User: How does this 71-residue minibinder sit on its target, corrinoid adenosyltransferase?

Target: MKIYTRAGDAGQTSLFGGRRVGKDDPRVEAYGAVDELNAVLGLAVAQLGGEEPTELLLRLQEDLFRLGADLATPGDAGRAGESRVRVSDDLVEALERAIDRYDAELPPLRQFILPGGTVAGATLHVARTVARRAERCTVALAAREQVNPAALRYLNRLSDLLFVLARWVNHRAGVAEVPWGSPPWRGPDGGGAASARGGKGAGEAGAGEASAS

Starting binder: MISIELFKKGMLLLKDDFPELKYMAKDEELVKELIEEFDKRGLPEEKYEDEEILLSAILEATFDYNERKNS

Computed backbone of the complex, before any changes:
């Protein structure tokens, strides 16, 4: 009936393989960041309401569970398995194909942008930054212990995909990206930004004029 | 002056913190314009060997360019 065990109250947790370590252990930090990333993707899925790219995000969540298990498994245990928990370069290649697919629908990017847009787009930008933190934690782990090199490649590529997906979700919603250095127009009273009008290829809401620069 | 190749390499070393730079580096006409902005800063060529200084100058030039174009 109770979902809590209190085994972690003294700052300890378990790895796959049963070894008890401090919760600040680099391996715990790495898979904890992956767990957080997965939760942020779940939030994005909820915000999309079944719209694309919901199915892709759900597949990413499944792959992140495997990645988390991979990172939680000490190298000698996983080496013996070549096991079902280890991620492979096939997953990295799938990320690359998804990047190419979604990037092909996007206009060129010529400037820095403020991360934001739709709620789902903004959430995907948060996911992007969490993926980058998970990668840094995994690099720190790799400096001390054996880590599956495909896990590092996966996290690196995943942050690229999440940037593309954030842009794509906003683009399909007709929400223009806000360039850094040119904040949205404020009215004569110094309030409110005018809505940005999208560039070429935005949906019906994006029939606005192209900006000159 | 800085070569297009070195400038692009610098942009790609910054892409993890500034993901836009990966996409901007693919636009060679944009890169040429960014190099013009970089040259205005007058960084001596002997400083190109200091990666931290070079990357900082590349990033600052890119921000200055964006600010000028969007102002």
């Amino acid at each position: 009936m109770k979902i809590y065990t209190r085994a972690g109250d003294a700052g300890q947790t378990s790895l796959f393989g049963g070894r008890r370590v401090g919760k600040d252990d680099p391996r715990v930090e790495a898979y904890g960041a992956v767990d957080e990333l997965n939760a942020v993707l779940g939030l994005a899925v909820a915000q999309l309401g079944g719209e694309e790219p919901t199915e892709l995000l759900l597949r990413l969540q499944e792959d992140l569970f495997r990645l988390g298990a991979d990172l939680a498994t000490p190298g000698d245990a996983g080496r013996a398995g070549e096991s079902r928990v280890r991620v492979s370069d096939d997953l990295v290649e799938a990320l690359e194909r998804a990047i190419d697919r979604y990037d092909a629908e996007l206009p060129p990017l010529r400037q820095f942008i403020l991360p934001g847009g739709t709620v789902a787009g903004a959430t995907l930008h948060v996911a992007r930054t969490v993926a980058r933190r998970a990668e840094r934690c995994t690099v720190a782990l790799a400096a001390r212990e054996q880590v599956n090199p495909a896990a590092l490649r996966y996290l690196n590529r995943l942050s690229d995909l999440l940037f593309v997906l954030a842009r794509w979700v906003n683009h399909r919603a007709g929400v223009a990206e806000v360039p850094w250095g040119s904040p949205p127009w404020r009215g004569p009273d110094g309030g409110g930004a005018a809505s940005a009008r999208g560039g070429k290829g935005a949906g019906e809401a994006g029939a606005g004029e192209a900006s000159a620069s | 002056m800085i070569s297009i190749e070195l400038f692009k390499k610098g942009m790609l070393l910054l892409k993890d913190d500034f993901p836009e730079l990966k996409y901007m580096a693919k636009d060679e006409e944009l890169v040429k314009e960014l190099i013009e902005e970089f040259d205005k800063r007058g960084l001596p060529e002997e400083k190109y060997e200091d990666e931290e200084i070079l990357l900082s100058a590349i990033l600052e030039a890119t921000f200055d360019y964006n600010e000028r174009k969007n102002s």

Expert: Binder helices 2 and 5 meet the target loop from L109 to I113, with several side chains gathered around F112. Helix 5 also touches target W180, and salt bridges flank the patch. Residues numbered above 100 are always the target's. All structures and binding changes here are computational predictions, not measurements.

User: The first round tries N66→Q and S71→N. What happens?

Expert: N66 touches target Q111 and W180 and hydrogen-bonds to F112's backbone, while S71 grazes G181. The modelled interface improves, making this the running best. Q66 adds F112 packing and a bond to W180's backbone, whereas N71 has no stable contact. Glutamine's longer reach may explain the gain, though neither swap is tested alone.

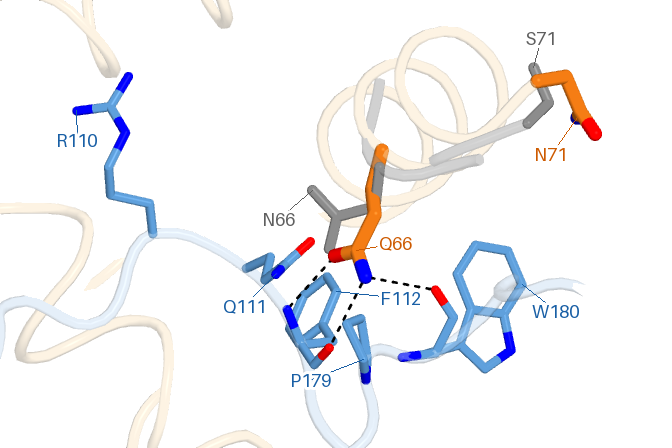
N66→Q and S71→N near Q111, F112 and W180, with old side chains gray, new ones orange and target residues blue. Throughout, dashed lines are the polar contacts of just the one model drawn; the description keeps to bonds found in a majority of the models.

User: What about L21→Y with Q66→Y?

Expert: L21 rests on target F112, and Q66 links the F112 and W180 backbones. Here the modelled interface deteriorates. The binder shifts, and Y21 still meets F112, but Y66 trades both links for one to R110's backbone, possibly a poor exchange.

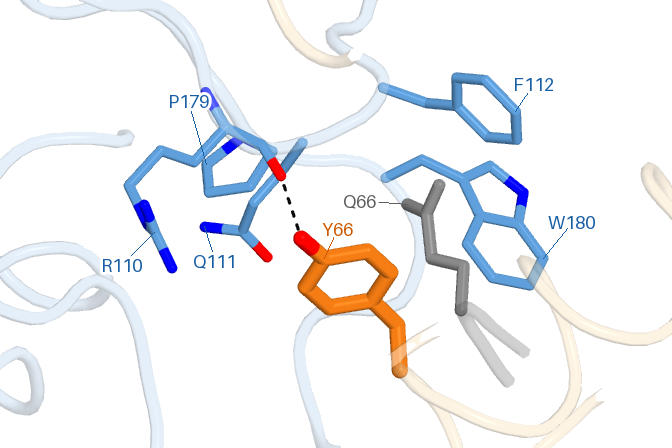
Q66→Y beside target R110, Q111, F112 and W180.

User: And L21→Y with M24→P?

Expert: L21 touches target F112, and M24 lies against R110 and Q111. The modelled interface deteriorates sharply, and no reliable placement emerges. Proline may disrupt helix 2, although the tyrosine could contribute.

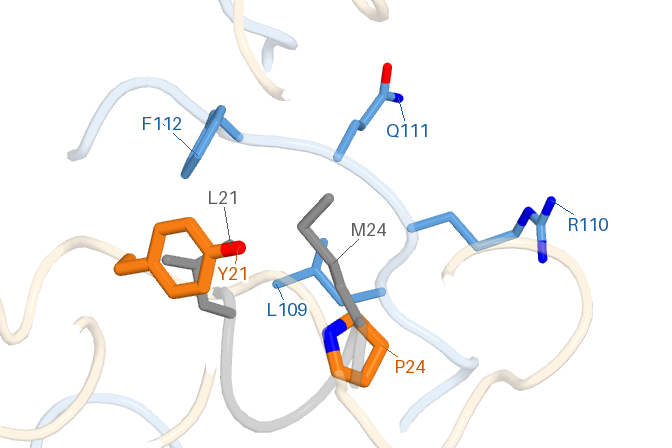
M24→P and L21→Y, overlaid on the earlier pose, near target R110, Q111 and F112.

User: How do Y23→L and M24→D fare?

Expert: Y23 contacts target L109 and F163, beside M24 on R110 and Q111. The pair brings a large deterioration in the modelled interface. The binder cannot be placed with confidence, so lost nonpolar packing is only a guess at the cause.

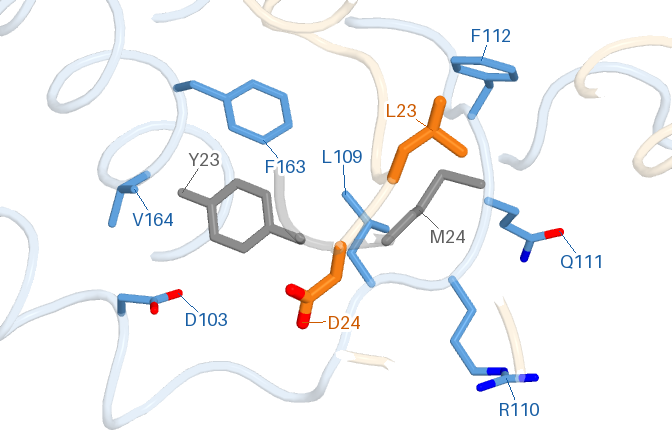
Y23→L and M24→D, overlaid on the earlier pose, near target L109, R110, Q111 and F163.

User: What follows from D16→S and E20→N?

Expert: D16's backbone bonds to target R132. E20 nestles among L109, Q111, F112, I113 and F163, bonding to I113's backbone. The modelled interface deteriorates. Both bonds survive, but N20 packs only against L109 and F112, suggesting it is too short for the site.

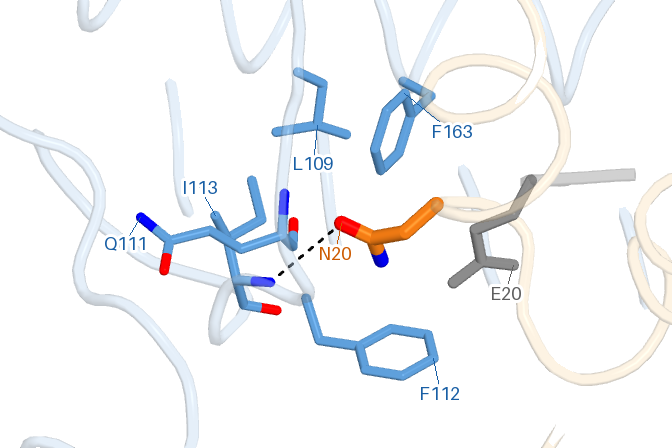
E20→N among target L109, F112, I113 and F163.

User: What does Y23→D do alone?

Expert: It removes the ring lying against target L109 and F163. The modelled interface improves, and D23 joins the running best. In a shifted pose, it touches P108 and L109, bonds to L109's backbone and forms a salt bridge with R167. These gains apparently outweigh the nearby negative charge of D103 and the salt bridges lost by binder K22 and K26.

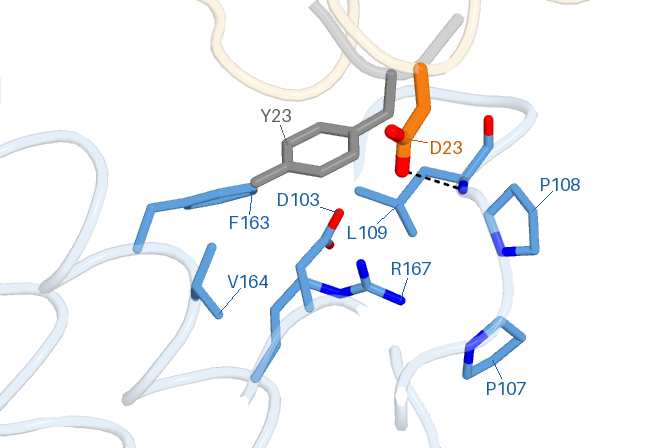
Y23→D near target D103, P108, L109 and R167.

User: And E20→H?

Expert: E20 sits between the target's L109–I113 loop and F163. With histidine, the modelled interface deteriorates greatly. H20 keeps the I113 bond and most of the packing, losing Q111, while binder D23 leaves P108. Such modest changes hardly explain the drop, so glutamate's charge or flexibility may matter.

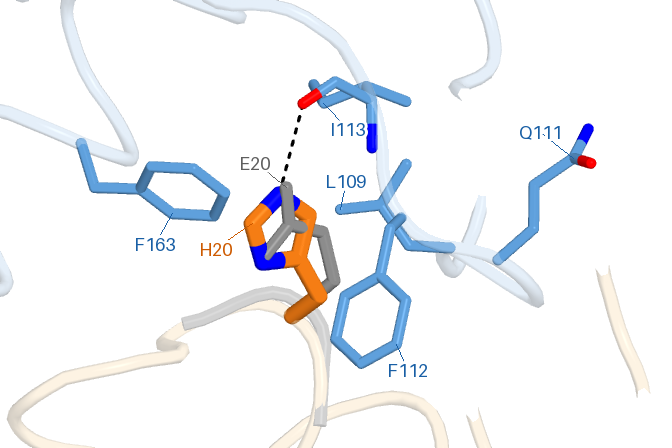
E20→H among target Q111, F112, I113 and F163.

User: Suppose E20→L comes with E67→S?

Expert: E20 bonds to the backbone of target I113, and E67 leans on W180. The modelled interface deteriorates severely, leaving no trustworthy pose. Leucine's side chain cannot hydrogen-bond, which is one plausible cause.

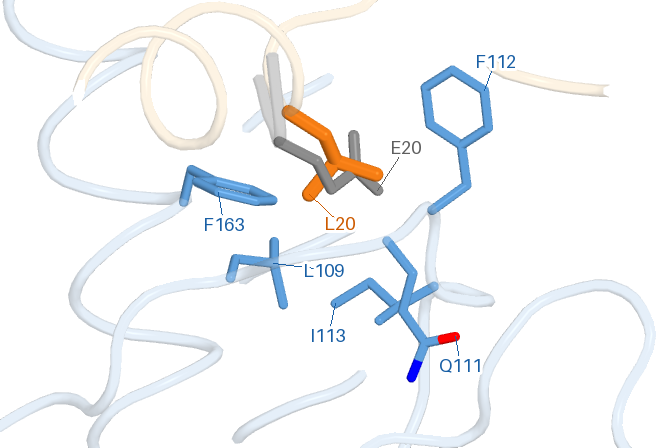
E20→L with target L109, F112 and I113.

User: What about E20→F with Q66→S?

Expert: Between them, E20 and Q66 bond to the target backbone at I113, F112 and W180. Again the modelled interface deteriorates steeply, with no dependable placement. Phenylalanine lacks a polar tip and serine is short, so both attachments may be lost.

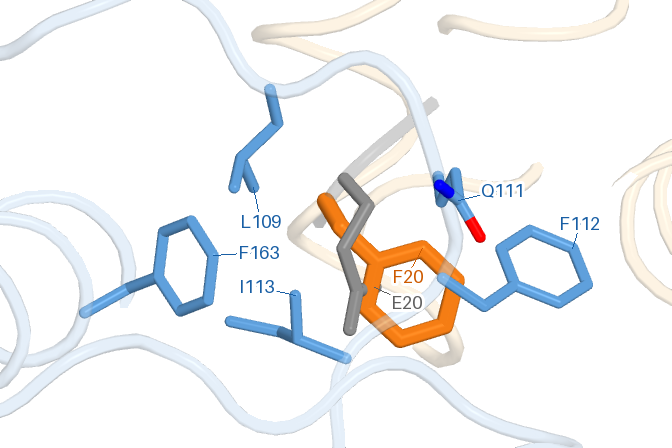
E20→F with target F112, I113 and F163.

User: How about D17→N and E20→D?

Expert: D17 pairs with target R132, while E20 spans the loop and F163. A large deterioration of the modelled interface follows. N17 replaces the salt bridge with a hydrogen bond. D20 keeps the I113 bond but packs only against L109 and F112. Charge alone seems insufficient at position 20, though the two effects cannot be separated.

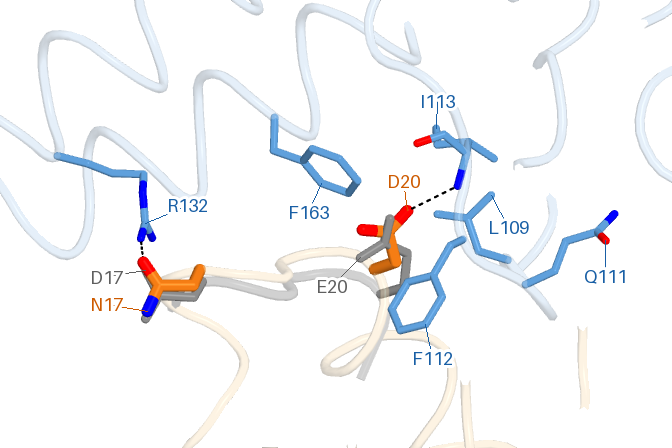
E20→D and D17→N near target F112, I113 and R132.

User: What comes of P19→E with D23→I?

Expert: P19 touches target R128 and F163, and D23 engages R167 and L109's backbone. The modelled interface deteriorates markedly. The pose shifts, and E19 gains salt bridges to R128 and R132, while I23 simply rests on L109 and F163. Losing aspartate's polar bonds, or proline at the helix start, may cost more than the new bridges supply.

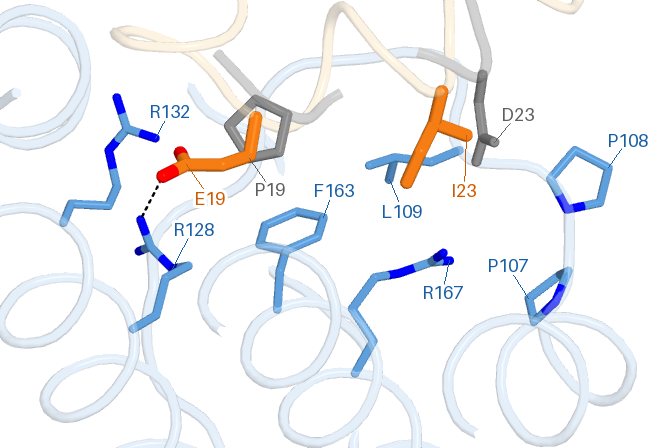
D23→I and P19→E near target L109, R128, R132 and R167.

User: And T62→I with E67→K?

Expert: T62 lies against target F112, and E67 against W180. This round the modelled interface improves, and both swaps enter the running best. Each keeps its partner, and binder L59 now reaches F112. A more nonpolar surround plausibly suits that ring, but either swap could be responsible.

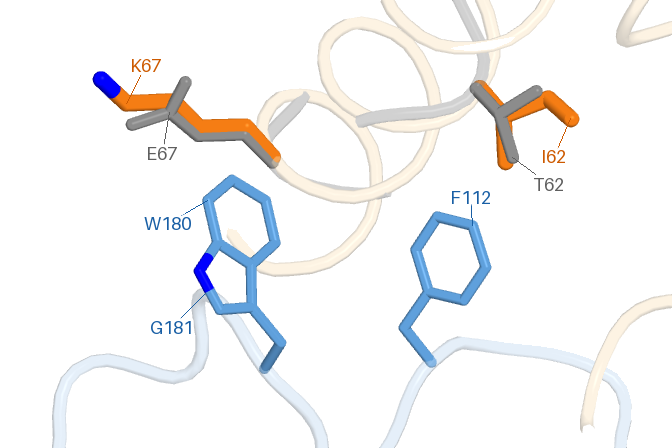
T62→I and E67→K beside target F112 and W180.

User: What happens with D23→L and N70→F?

Expert: D23 bonds to target L109 and R167, and N70 to Q111 and W180's backbone. The modelled interface deteriorates. The binder moves, with L23 against L109 and F163, and F70 along P179, G181, S182 and P183. The added packing apparently fails to repay the lost polar bonds.

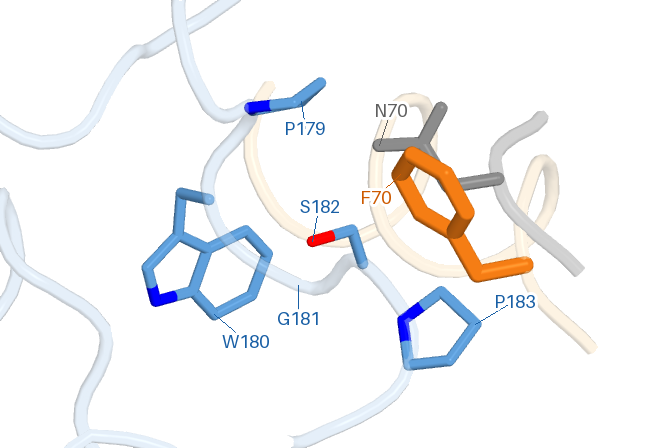
N70→F near target P179 through P183, with the old binder overlaid on the new pose.

User: What if P19→A, D23→M, F63→M and Q66→V come together?

Expert: P19 touches target F163, D23 holds L109 and R167, and F63 and Q66 both contact F112 and W180. The modelled interface deteriorates heavily. A19 keeps F163, but M23 and V66 lack their predecessors' polar bonds, and positions 63 and 66 leave F112. The losses probably add up.

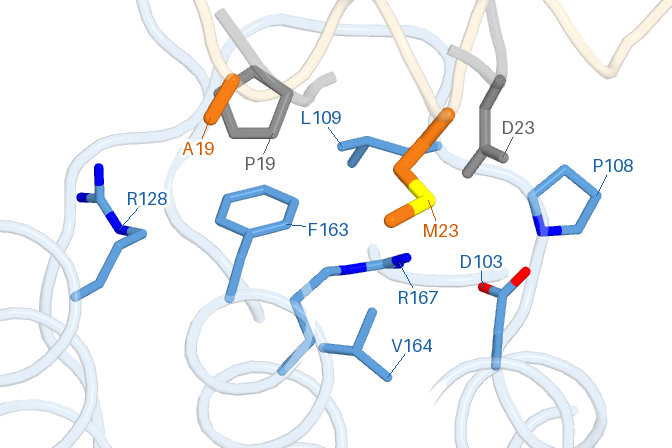
D23→M and P19→A near target L109, F163 and R167.

User: How do D23→G and I62→V turn out?

Expert: D23 contacts target P108, L109 and R167, and I62 touches F112. With this pair, the modelled interface deteriorates. V62 still meets F112, but G23 makes no lasting contact, and binder N70 loses its Q111 bond. The missing aspartate is a likely contributor.

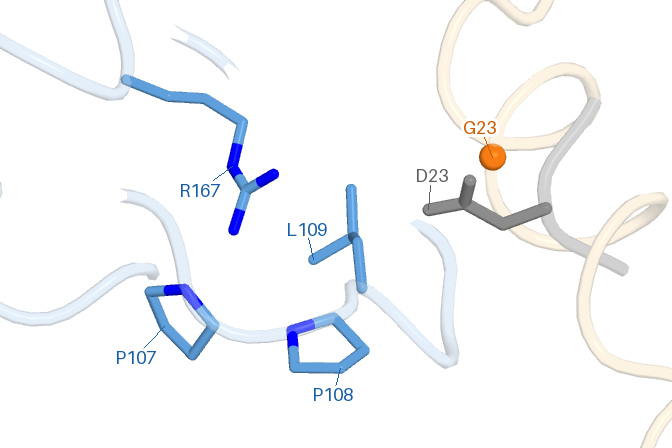
D23→G near target P108, L109 and R167.

User: And L13→K, L14→Q, F18→Y and D27→Q?

Expert: L13 and L14 have no regular target partner, F18 touches F112, and D27 forms a salt bridge with R110. The modelled interface improves, so all four are kept. K13 and Q14 remain without stable contacts, Y18 stays on F112, and Q27 hydrogen-bonds to R110 and L109's backbone. That backbone bond may help, though no swap is isolated.

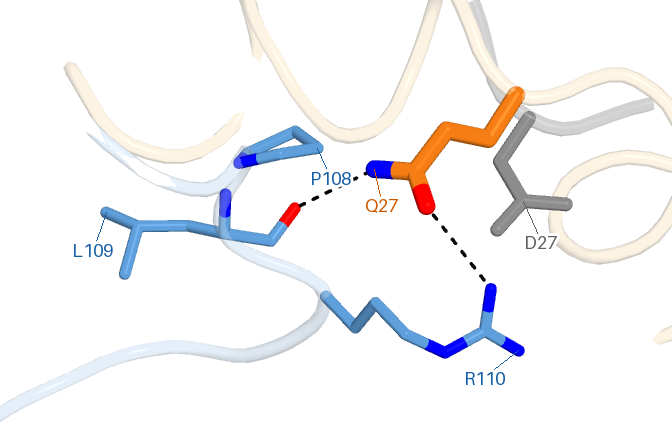
D27→Q beside target P108, L109 and R110.

User: Which design is best overall?

Expert: The one carrying L13→K, L14→Q, F18→Y, Y23→D, D27→Q, T62→I, N66→Q, E67→K and S71→N. Its modelled interface improves greatly on the start and is confidently predicted.

Final binder: MISIELFKKGMLKQKDDYPELKDMAKQEELVKELIEEFDKRGLPEEKYEDEEILLSAILEAIFDYQKRKNN

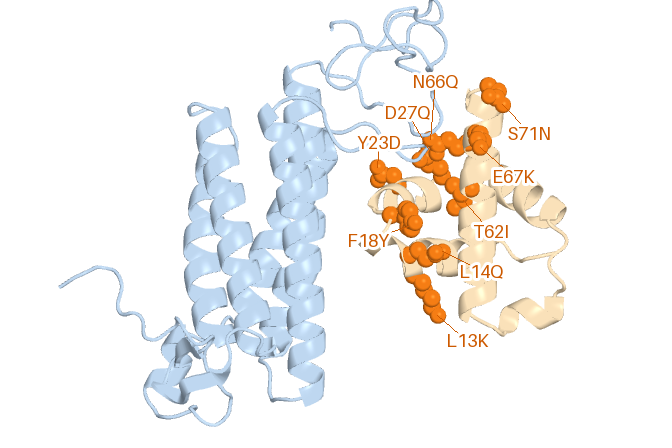
The final complex, with the target pale blue, the binder pale orange and side chains that differ from the start as orange spheres.

User: What does this target want from a binder?

Expert: The predictions favor polar side chains that reach the backbone of the target's loops: glutamate at binder position 20 for I113, aspartate at 23 for L109 and a salt bridge to R167, and glutamine at 66 for F112 and W180. Single swaps support the first two, while Q66, like the hydrogen-bonding Q27 and N70, is judged only in combinations. The favored design also surrounds target F112 with aromatic or aliphatic residues at 18, 21, 59, 62 and 63, and keeps M24 against R110 and Q111.

The predictions argue against shortening E20 or making it aromatic or nonpolar, against proline or aspartate at 24, and against trading the polar bonds at 23, 66 or 70 for hydrophobic packing.